# Substitutions in a minibinder against Immunity protein 22

A phenylalanine near the C-terminus of Immunity protein 22, from an actinomycete polymorphic toxin system, lay between the target's N-terminal strand and a helix bearing histidine and leucine. This surface, bordered by acidic residues, was the site addressed by a 75-residue minibinder.

Target sequence, possibly one domain of the protein: MGASGWEYVTPFEGTVEESLKALHAQVFEEEYGDDDTYGSLAELWEDDEFMGEEGTHTILDIGRVVHSTAAPSDHDAQDHGTLRPLAPDRVRHHFGTEHPTPDQFHETVTRAHASLADGHGPGGTLLDECRMRWTGLYVVLHTGAEPSHLGIFGFSGD

Starting binder: RDRIRFQFYFRNDDDLRNSDNIVEVRFDDGVVVEAPYRFGDDGATVVVPHPRYFVVLYFDEDGRLVDYVVYRRRR

Folding the sequences together gives this model.
Amino acid sequence: MGASGWEYVTPFEGTVEESLKALHAQVFEEEYGDDDTYGSLAELWEDDEFMGEEGTHTILDIGRVVHSTAAPSDHDAQDHGTLRPLAPDRVRHHFGTEHPTPDQFHETVTRAHASLADGHGPGGTLLDECRMRWTGLYVVLHTGAEPSHLGIFGFSGD
Amino acid sequence: RDRIRFQFYFRNDDDLRNSDNIVEVRFDDGVVVEAPYRFGDDGATVVVPHPRYFVVLYFDEDGRLVDYVVYRRRR
């Protein structure tokens, strides 16, 4: 039992895939840069027992972008470890716009955490949109009229 | 493996529905937090603050921990 929730805001690198790759490199260095066990992210990901049984409890547990708003399924092994877009109508629901800013994403995550701490929230926070552990969702964030960042959130399980 | 671990104890586990009940949570980094809780018909949800995290504990109506989620506090 148990899970870890995680959230990131990372620069947009032209595509979601390149942005995720850059975030992976950053998080690997932060979490494993001083650890002699793995010399590279590839070596970490080749440790099938660790990755399959425990995982990193970070975005490093998510290895593939899926360009579909269809919900992932626990019965489909290929849906494990995937990052998907939050559907545009859900983005509008949580942020009041389909083009939220990095500050709006941060504020909304902060409200989601405060709702959990208060115990009186009506439910249905941004974070509740991710309904399958070992998956995540992304939102393209804008500065002015241009994409500038990704907001990423999800969970790693036990 | 750098996941935070914790243990919990009910102060008065003979009567979990008593309004004065407290859960004490001891984290493996030495932090101890006391949180009041109130059981309903479906159990209890308890949010436990920590300087670097916060933890949401889900208890069933018998006081068994059935799930938890750890969030890392940001900036």

All structures and binding effects described here were computed, and none was measured. In the starting model, the binder's sixth strand paired with target Ala3 and Gly5, while binder Val69 and Tyr71 rested against target Phe155. Each design was made from the running best and compared with it. Substitutions always refer to the binder.

## Asp2Arg and Val70Ile

Asp2, in a loop, had no stable partner, while Val70 formed backbone hydrogen bonds with target Ala3 and Gly5. The design was a better predicted binder and became the running best. Ile70 kept the pairing, and binder Arg2 and Arg5 both formed salt bridges with target Glu54, although binder Arg1 left target Phe50. Removing a negative charge near a glutamate plausibly helped, but neither substitution was tested alone.

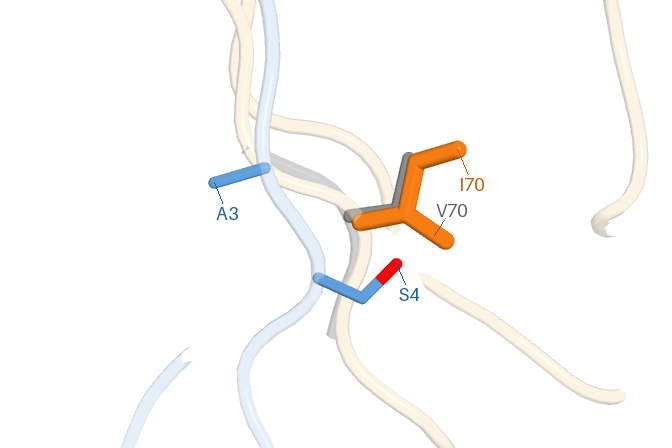
Val70Ile beside target Ala3 and Ser4, with the old side chain gray, the new one orange and target residues blue. Only one of the repeated predictions is pictured each time, with dashes for its possible hydrogen bonds; the text follows the consensus of the predictions, so the two can differ.

## Arg3Asn and Tyr68Trp

Arg3 contacted target Ser4 and His57 and formed a salt bridge with Asp158. Tyr68 lay against target Met1 and Gly2, paired with Ala3 and hydrogen-bonded to Asp158. The calculation strongly disfavored the design, and no reliable pose emerged. Losing both partners of Asp158, or crowding by the indole, may have been responsible.

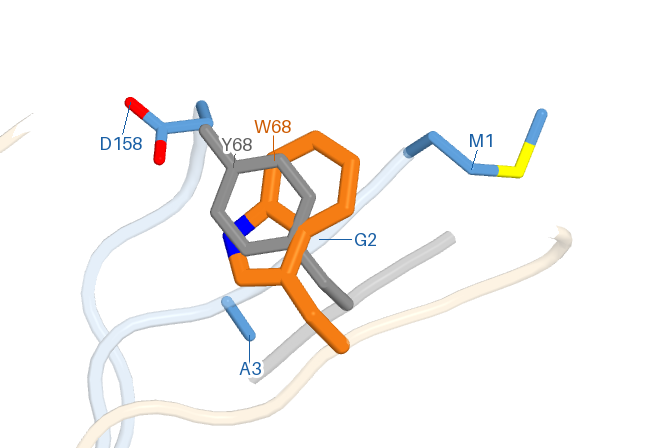
Tyr68Trp with target Met1, Gly2, Ala3 and Asp158.

## Leu65Met and Val66Met

Leu65 packed against target Met1, which Val66 only grazed. By the model, the design was less likely to bind. Met65 lost the contact, Met66 added nothing, and binder Val69 left target Ala3. The flexible methionines perhaps supported this end of the strand less well than branched side chains.

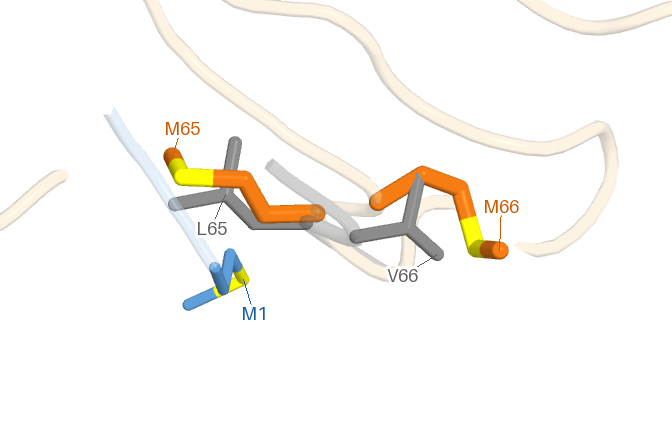
Leu65Met and Val66Met near target Met1.

## Phe54Tyr and Ile70Gly

Phe54, on the fifth strand, touched target His113, and Ile70 paired with target Ala3 and Gly5. This was a much poorer predicted binder, with no dependable placement on the target. Glycine favors strands poorly and may have loosened the pairing, though the added hydroxyl could also have contributed.

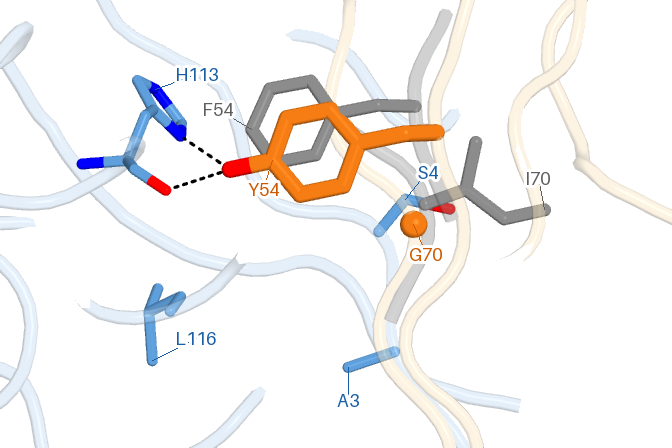
Ile70Gly and Phe54Tyr with target Ala3, Ser4, His113 and Leu116.

## Arg2Glu and Ile70Val

Arg2 formed a salt bridge with target Glu54, and Ile70 supplied backbone hydrogen bonds. The design was disfavored by the calculation. Val70 preserved the pairing, but Glu2 found no partner and binder Arg5 also lost Glu54, consistent with repulsion between acids.

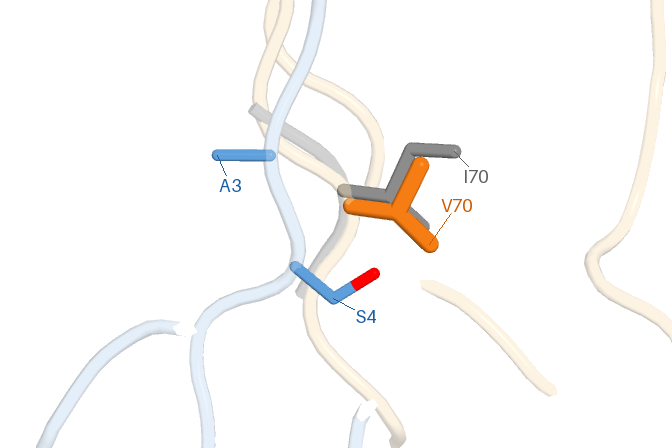
Ile70Val beside target Ala3 and Ser4.

## Tyr68Ala and Ile70Leu

Tyr68 touched target Met1, Gly2 and Asp158 and, like Ile70, paired with the target strand. Predicted binding was essentially unchanged, and the running best stayed. Both positions kept their backbone bonds. The ring's contacts disappeared, as did the salt bridge from binder Arg3 to target Asp158, while binder Arg74 settled against target Val109 and His113. Either the lost contacts mattered little or the gains offset them.

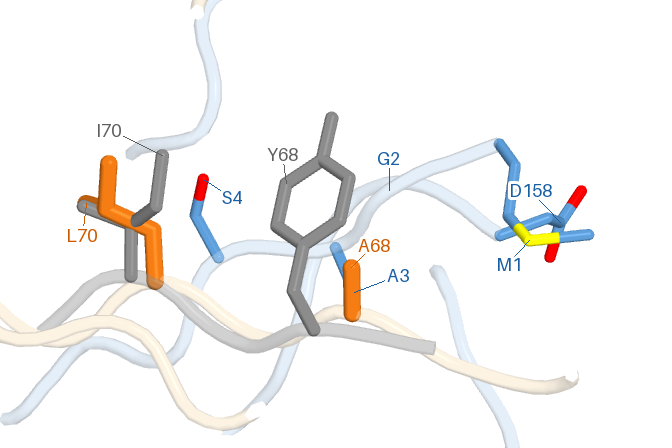
Tyr68Ala and Ile70Leu with target Met1, Gly2, Ala3, Ser4 and Asp158.

## Val69Gln and Tyr71Ser

Val69 packed against target Ala3 and Phe155, and Tyr71 against Gly5, His113, Leu116 and Phe155. The model judged the design far less likely to bind and could not place it convincingly. The polar replacements probably stripped the nonpolar cover from Phe155 and Leu116.

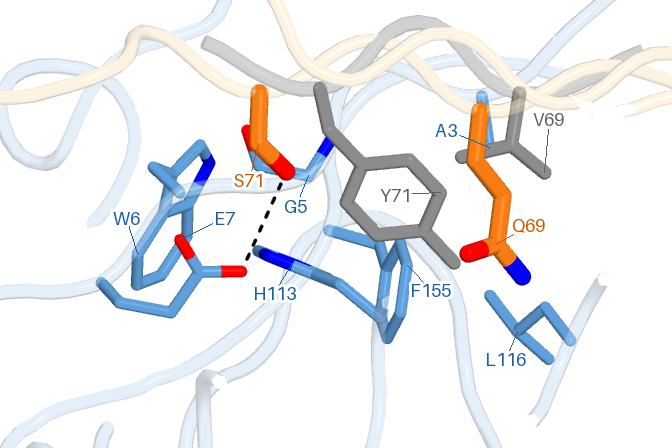
Tyr71Ser and Val69Gln among target residues including Ala3, His113, Leu116 and Phe155.

## Arg3Tyr and Arg74Gln

Arg3 engaged target Ser4, His57 and Asp158, while Arg74, in the terminal loop, hydrogen-bonded to the backbone of target Glu7. A much poorer predicted binder resulted. Tyr3 retained Ser4 and His57 but lost the salt bridge, Gln74 merely brushed target His106, and binder Val69 lost its packing. Removing positive charges beside an acidic target may have unsettled the interface.

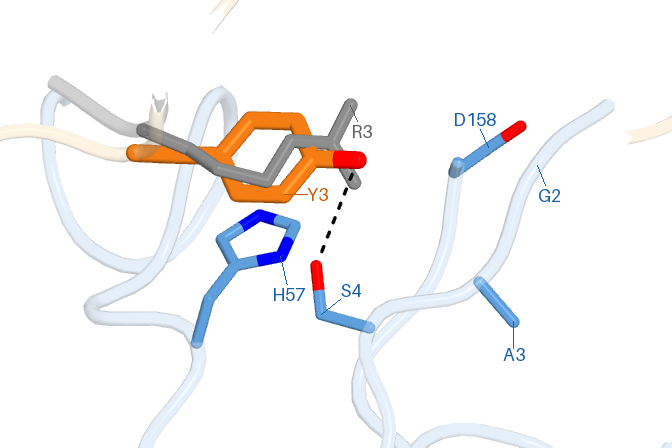
Arg3Tyr with target Ser4, His57 and Asp158.

## Pro49His

Pro49, in the fourth strand, made no lasting contact. The calculation favored the substitution, and this design became the running best. His49 only grazed target Ala117, but binder Arg1 gained a salt bridge with target Glu31, and binder Arg74 traded target Glu7 for Val109 and His113. The benefit was probably indirect: proline lacks an amide hydrogen, and replacing it may have regularized the sheet.

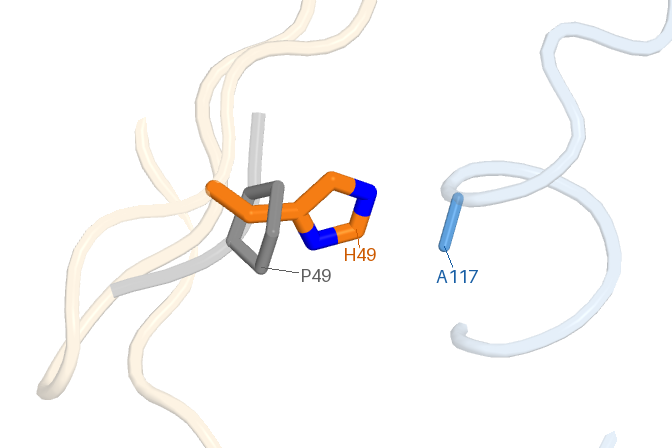
Pro49His near target Ala117.

## Asn18Gly

Asn18 sat in a loop with no steady target partner. The design was neither favored nor disfavored by the calculation and was not kept. Gly18 was equally unengaged, as expected away from the interface.

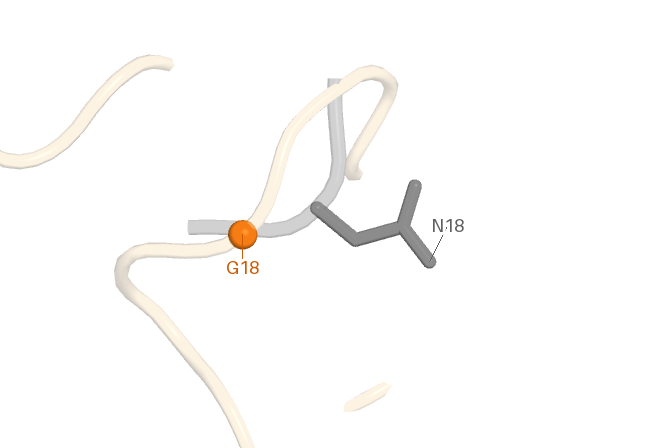
Asn18Gly, with no target residue near enough to draw.

## Arg1Val and Phe54Ile

Arg1 formed a salt bridge with target Glu31 and leaned on Tyr32, while Phe54 now spanned target His113, Leu116 and Ala117. The design was far less likely to bind, by the model. Val1 touched Glu31 without complementing its charge, and Ile54 reached only His113. Either loss could explain the decline.

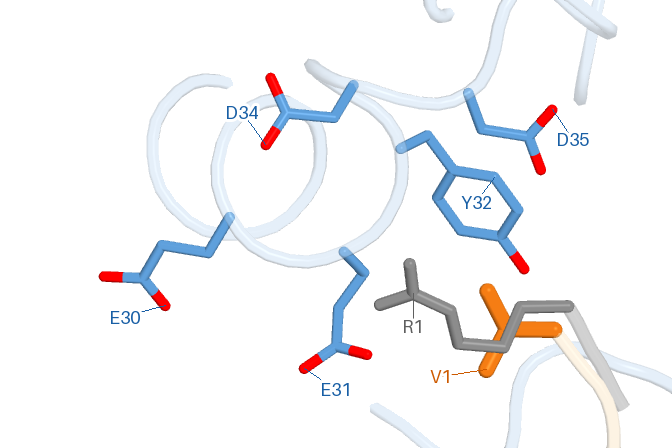
Arg1Val near target Glu30, Glu31, Tyr32, Asp34 and Asp35.

## Tyr68Phe

Tyr68 covered target Met1 and Gly2, paired with Ala3 and hydrogen-bonded to Asp158. The design was a comparable predicted binder, so tyrosine stayed. Phe68 kept everything except the bond to Asp158, suggesting that the hydroxyl was dispensable.

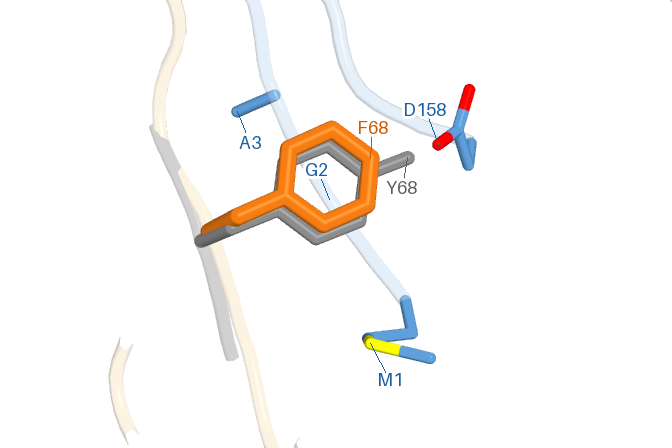
Tyr68Phe with target Met1, Gly2, Ala3 and Asp158.

## His49Pro and Ile70Val

His49 lightly touched target Ala117, and Ile70 paired with target Ala3 and Gly5. Restoring both starting residues was strongly disfavored by the calculation. The pairing survived, but Pro49 made no contact, binder Arg1 lost target Glu31, and binder Arg74 lost target Val109. The decline exceeded the earlier gain from His49, hinting that isoleucine also contributed, although its contacts did not show how.

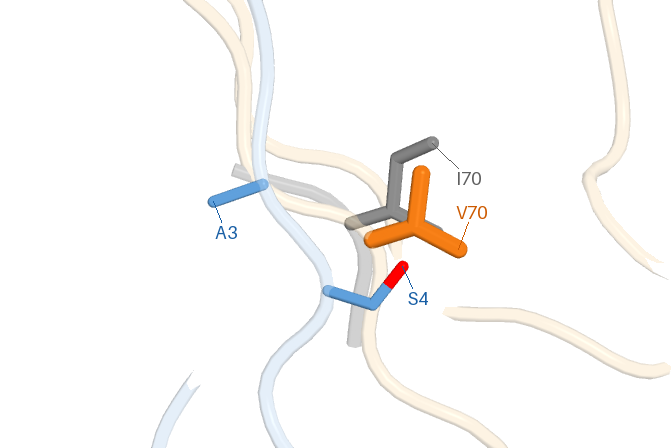
Ile70Val next to target Ala3 and Ser4.

## Val69Leu

Val69 lay against target Ala3 and Phe155. Leucine made a poorer predicted binder. It kept Phe155 but lost Ala3, and the salt bridge from binder Arg1 to target Glu31 disappeared. The space apparently suited a compact, β-branched side chain better than a longer one.

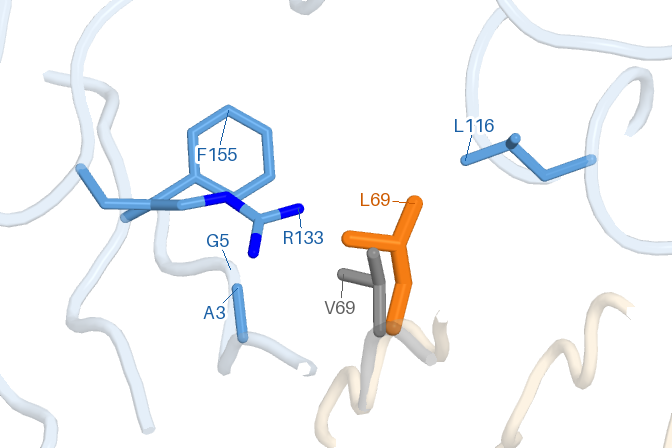
Val69Leu among target Ala3, Gly5, Leu116, Arg133 and Phe155.

## Arg1His and Phe54Tyr

Arg1 engaged target Glu31 and Tyr32, and Phe54 covered target His113, Leu116 and Ala117. The model rated the design less likely to bind. His1 kept Tyr32 and hydrogen-bonded to target Asp35 and the Glu31 backbone, while Tyr54 lost Leu116. The new bonds seemingly could not compensate for the lost salt bridge or packing.

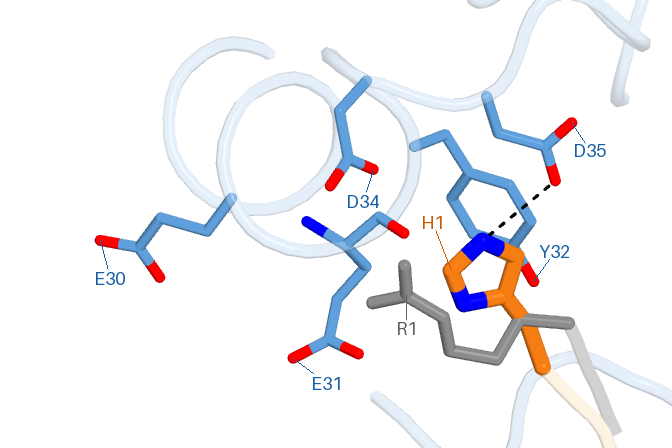
Arg1His near target Glu30, Glu31, Tyr32, Asp34 and Asp35.

## Arg1Tyr and Tyr68Met

Arg1 contacted target Glu31 and Tyr32, and Tyr68 contacted the target's first three residues and Asp158. The calculation disfavored the pair by a wide margin. Tyr1 touched Glu31 without a salt bridge, Met68 kept all but Asp158, and binder Arg3 also lost Asp158. Because position 68 had tolerated other changes, the missing arginine was the likelier cause, though it was not isolated.

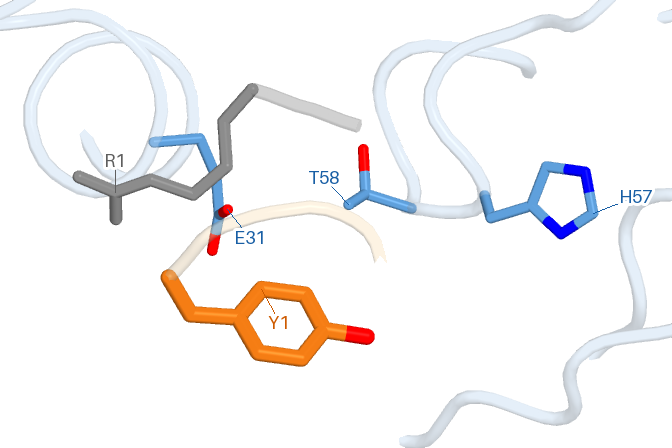
Arg1Tyr with target Glu31, His57 and Thr58, the old binder superimposed on the new pose.

## Asp67Gln

Asp67 hydrogen-bonded to the backbone of target Gly2 and formed a salt bridge with Arg133. The design was a poorer predicted binder. Gln67 lost both and only skimmed target Met1, while the salt bridges of binder Arg3 and Arg72 also vanished. The short carboxylate probably anchored the strand in a way that a longer, neutral amide could not.

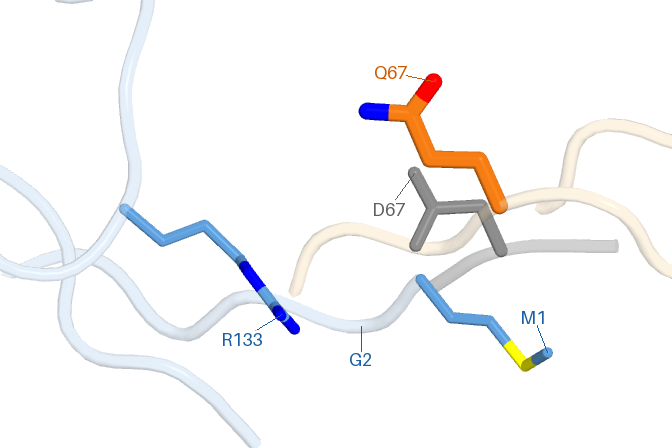
Asp67Gln with target Met1, Gly2 and Arg133.

## The resulting design

The best design carried Asp2Arg, Pro49His and Val70Ile. It was a far better predicted binder than the start, with a confidently modelled interface.

Final sequence: RRRIRFQFYFRNDDDLRNSDNIVEVRFDDGVVVEAPYRFGDDGATVVVHHPRYFVVLYFDEDGRLVDYVIYRRRR

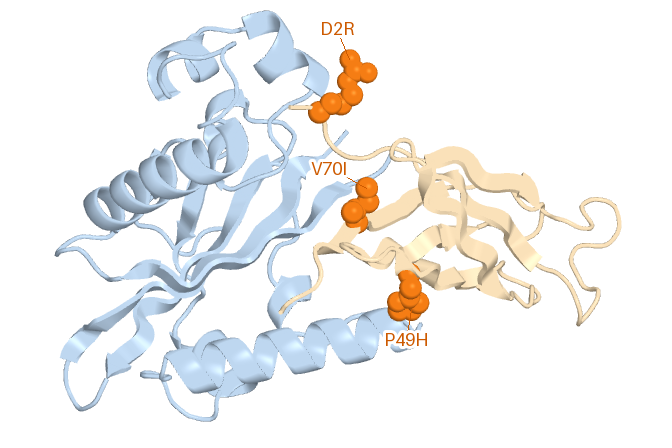
The final complex, with the target pale blue, the binder pale orange and side chains that differ from the start as orange spheres.

## What the target asks of a binder

The predictions favored a binder strand paired with target Ala3 and Gly5, with isoleucine at position 70. Binder Val69, Tyr71 and Phe54 supplied the nonpolar center, a compact valine against target Phe155 and aromatic rings against target His113 and Leu116. Binder Leu65 covered target Met1.

Around this center, the calculations favored complementary charge: binder arginines at 1 and 72 for target Glu31, at 2 and 5 for Glu54 and at 3 for Asp158, and an aspartate at 67 for target Arg133. Binder Arg74 lay along the target helix, and histidine was preferred to proline at 49. Much of this evidence came from paired substitutions or from contacts alone, so individual contributions remained uncertain.

Binder positions 18 and 68 appeared tolerant. The predictions argued against polar or ill-fitting residues in the center, glycine or proline at the strand positions tested, an acid facing target Glu54, and neutral replacements for the charged anchors.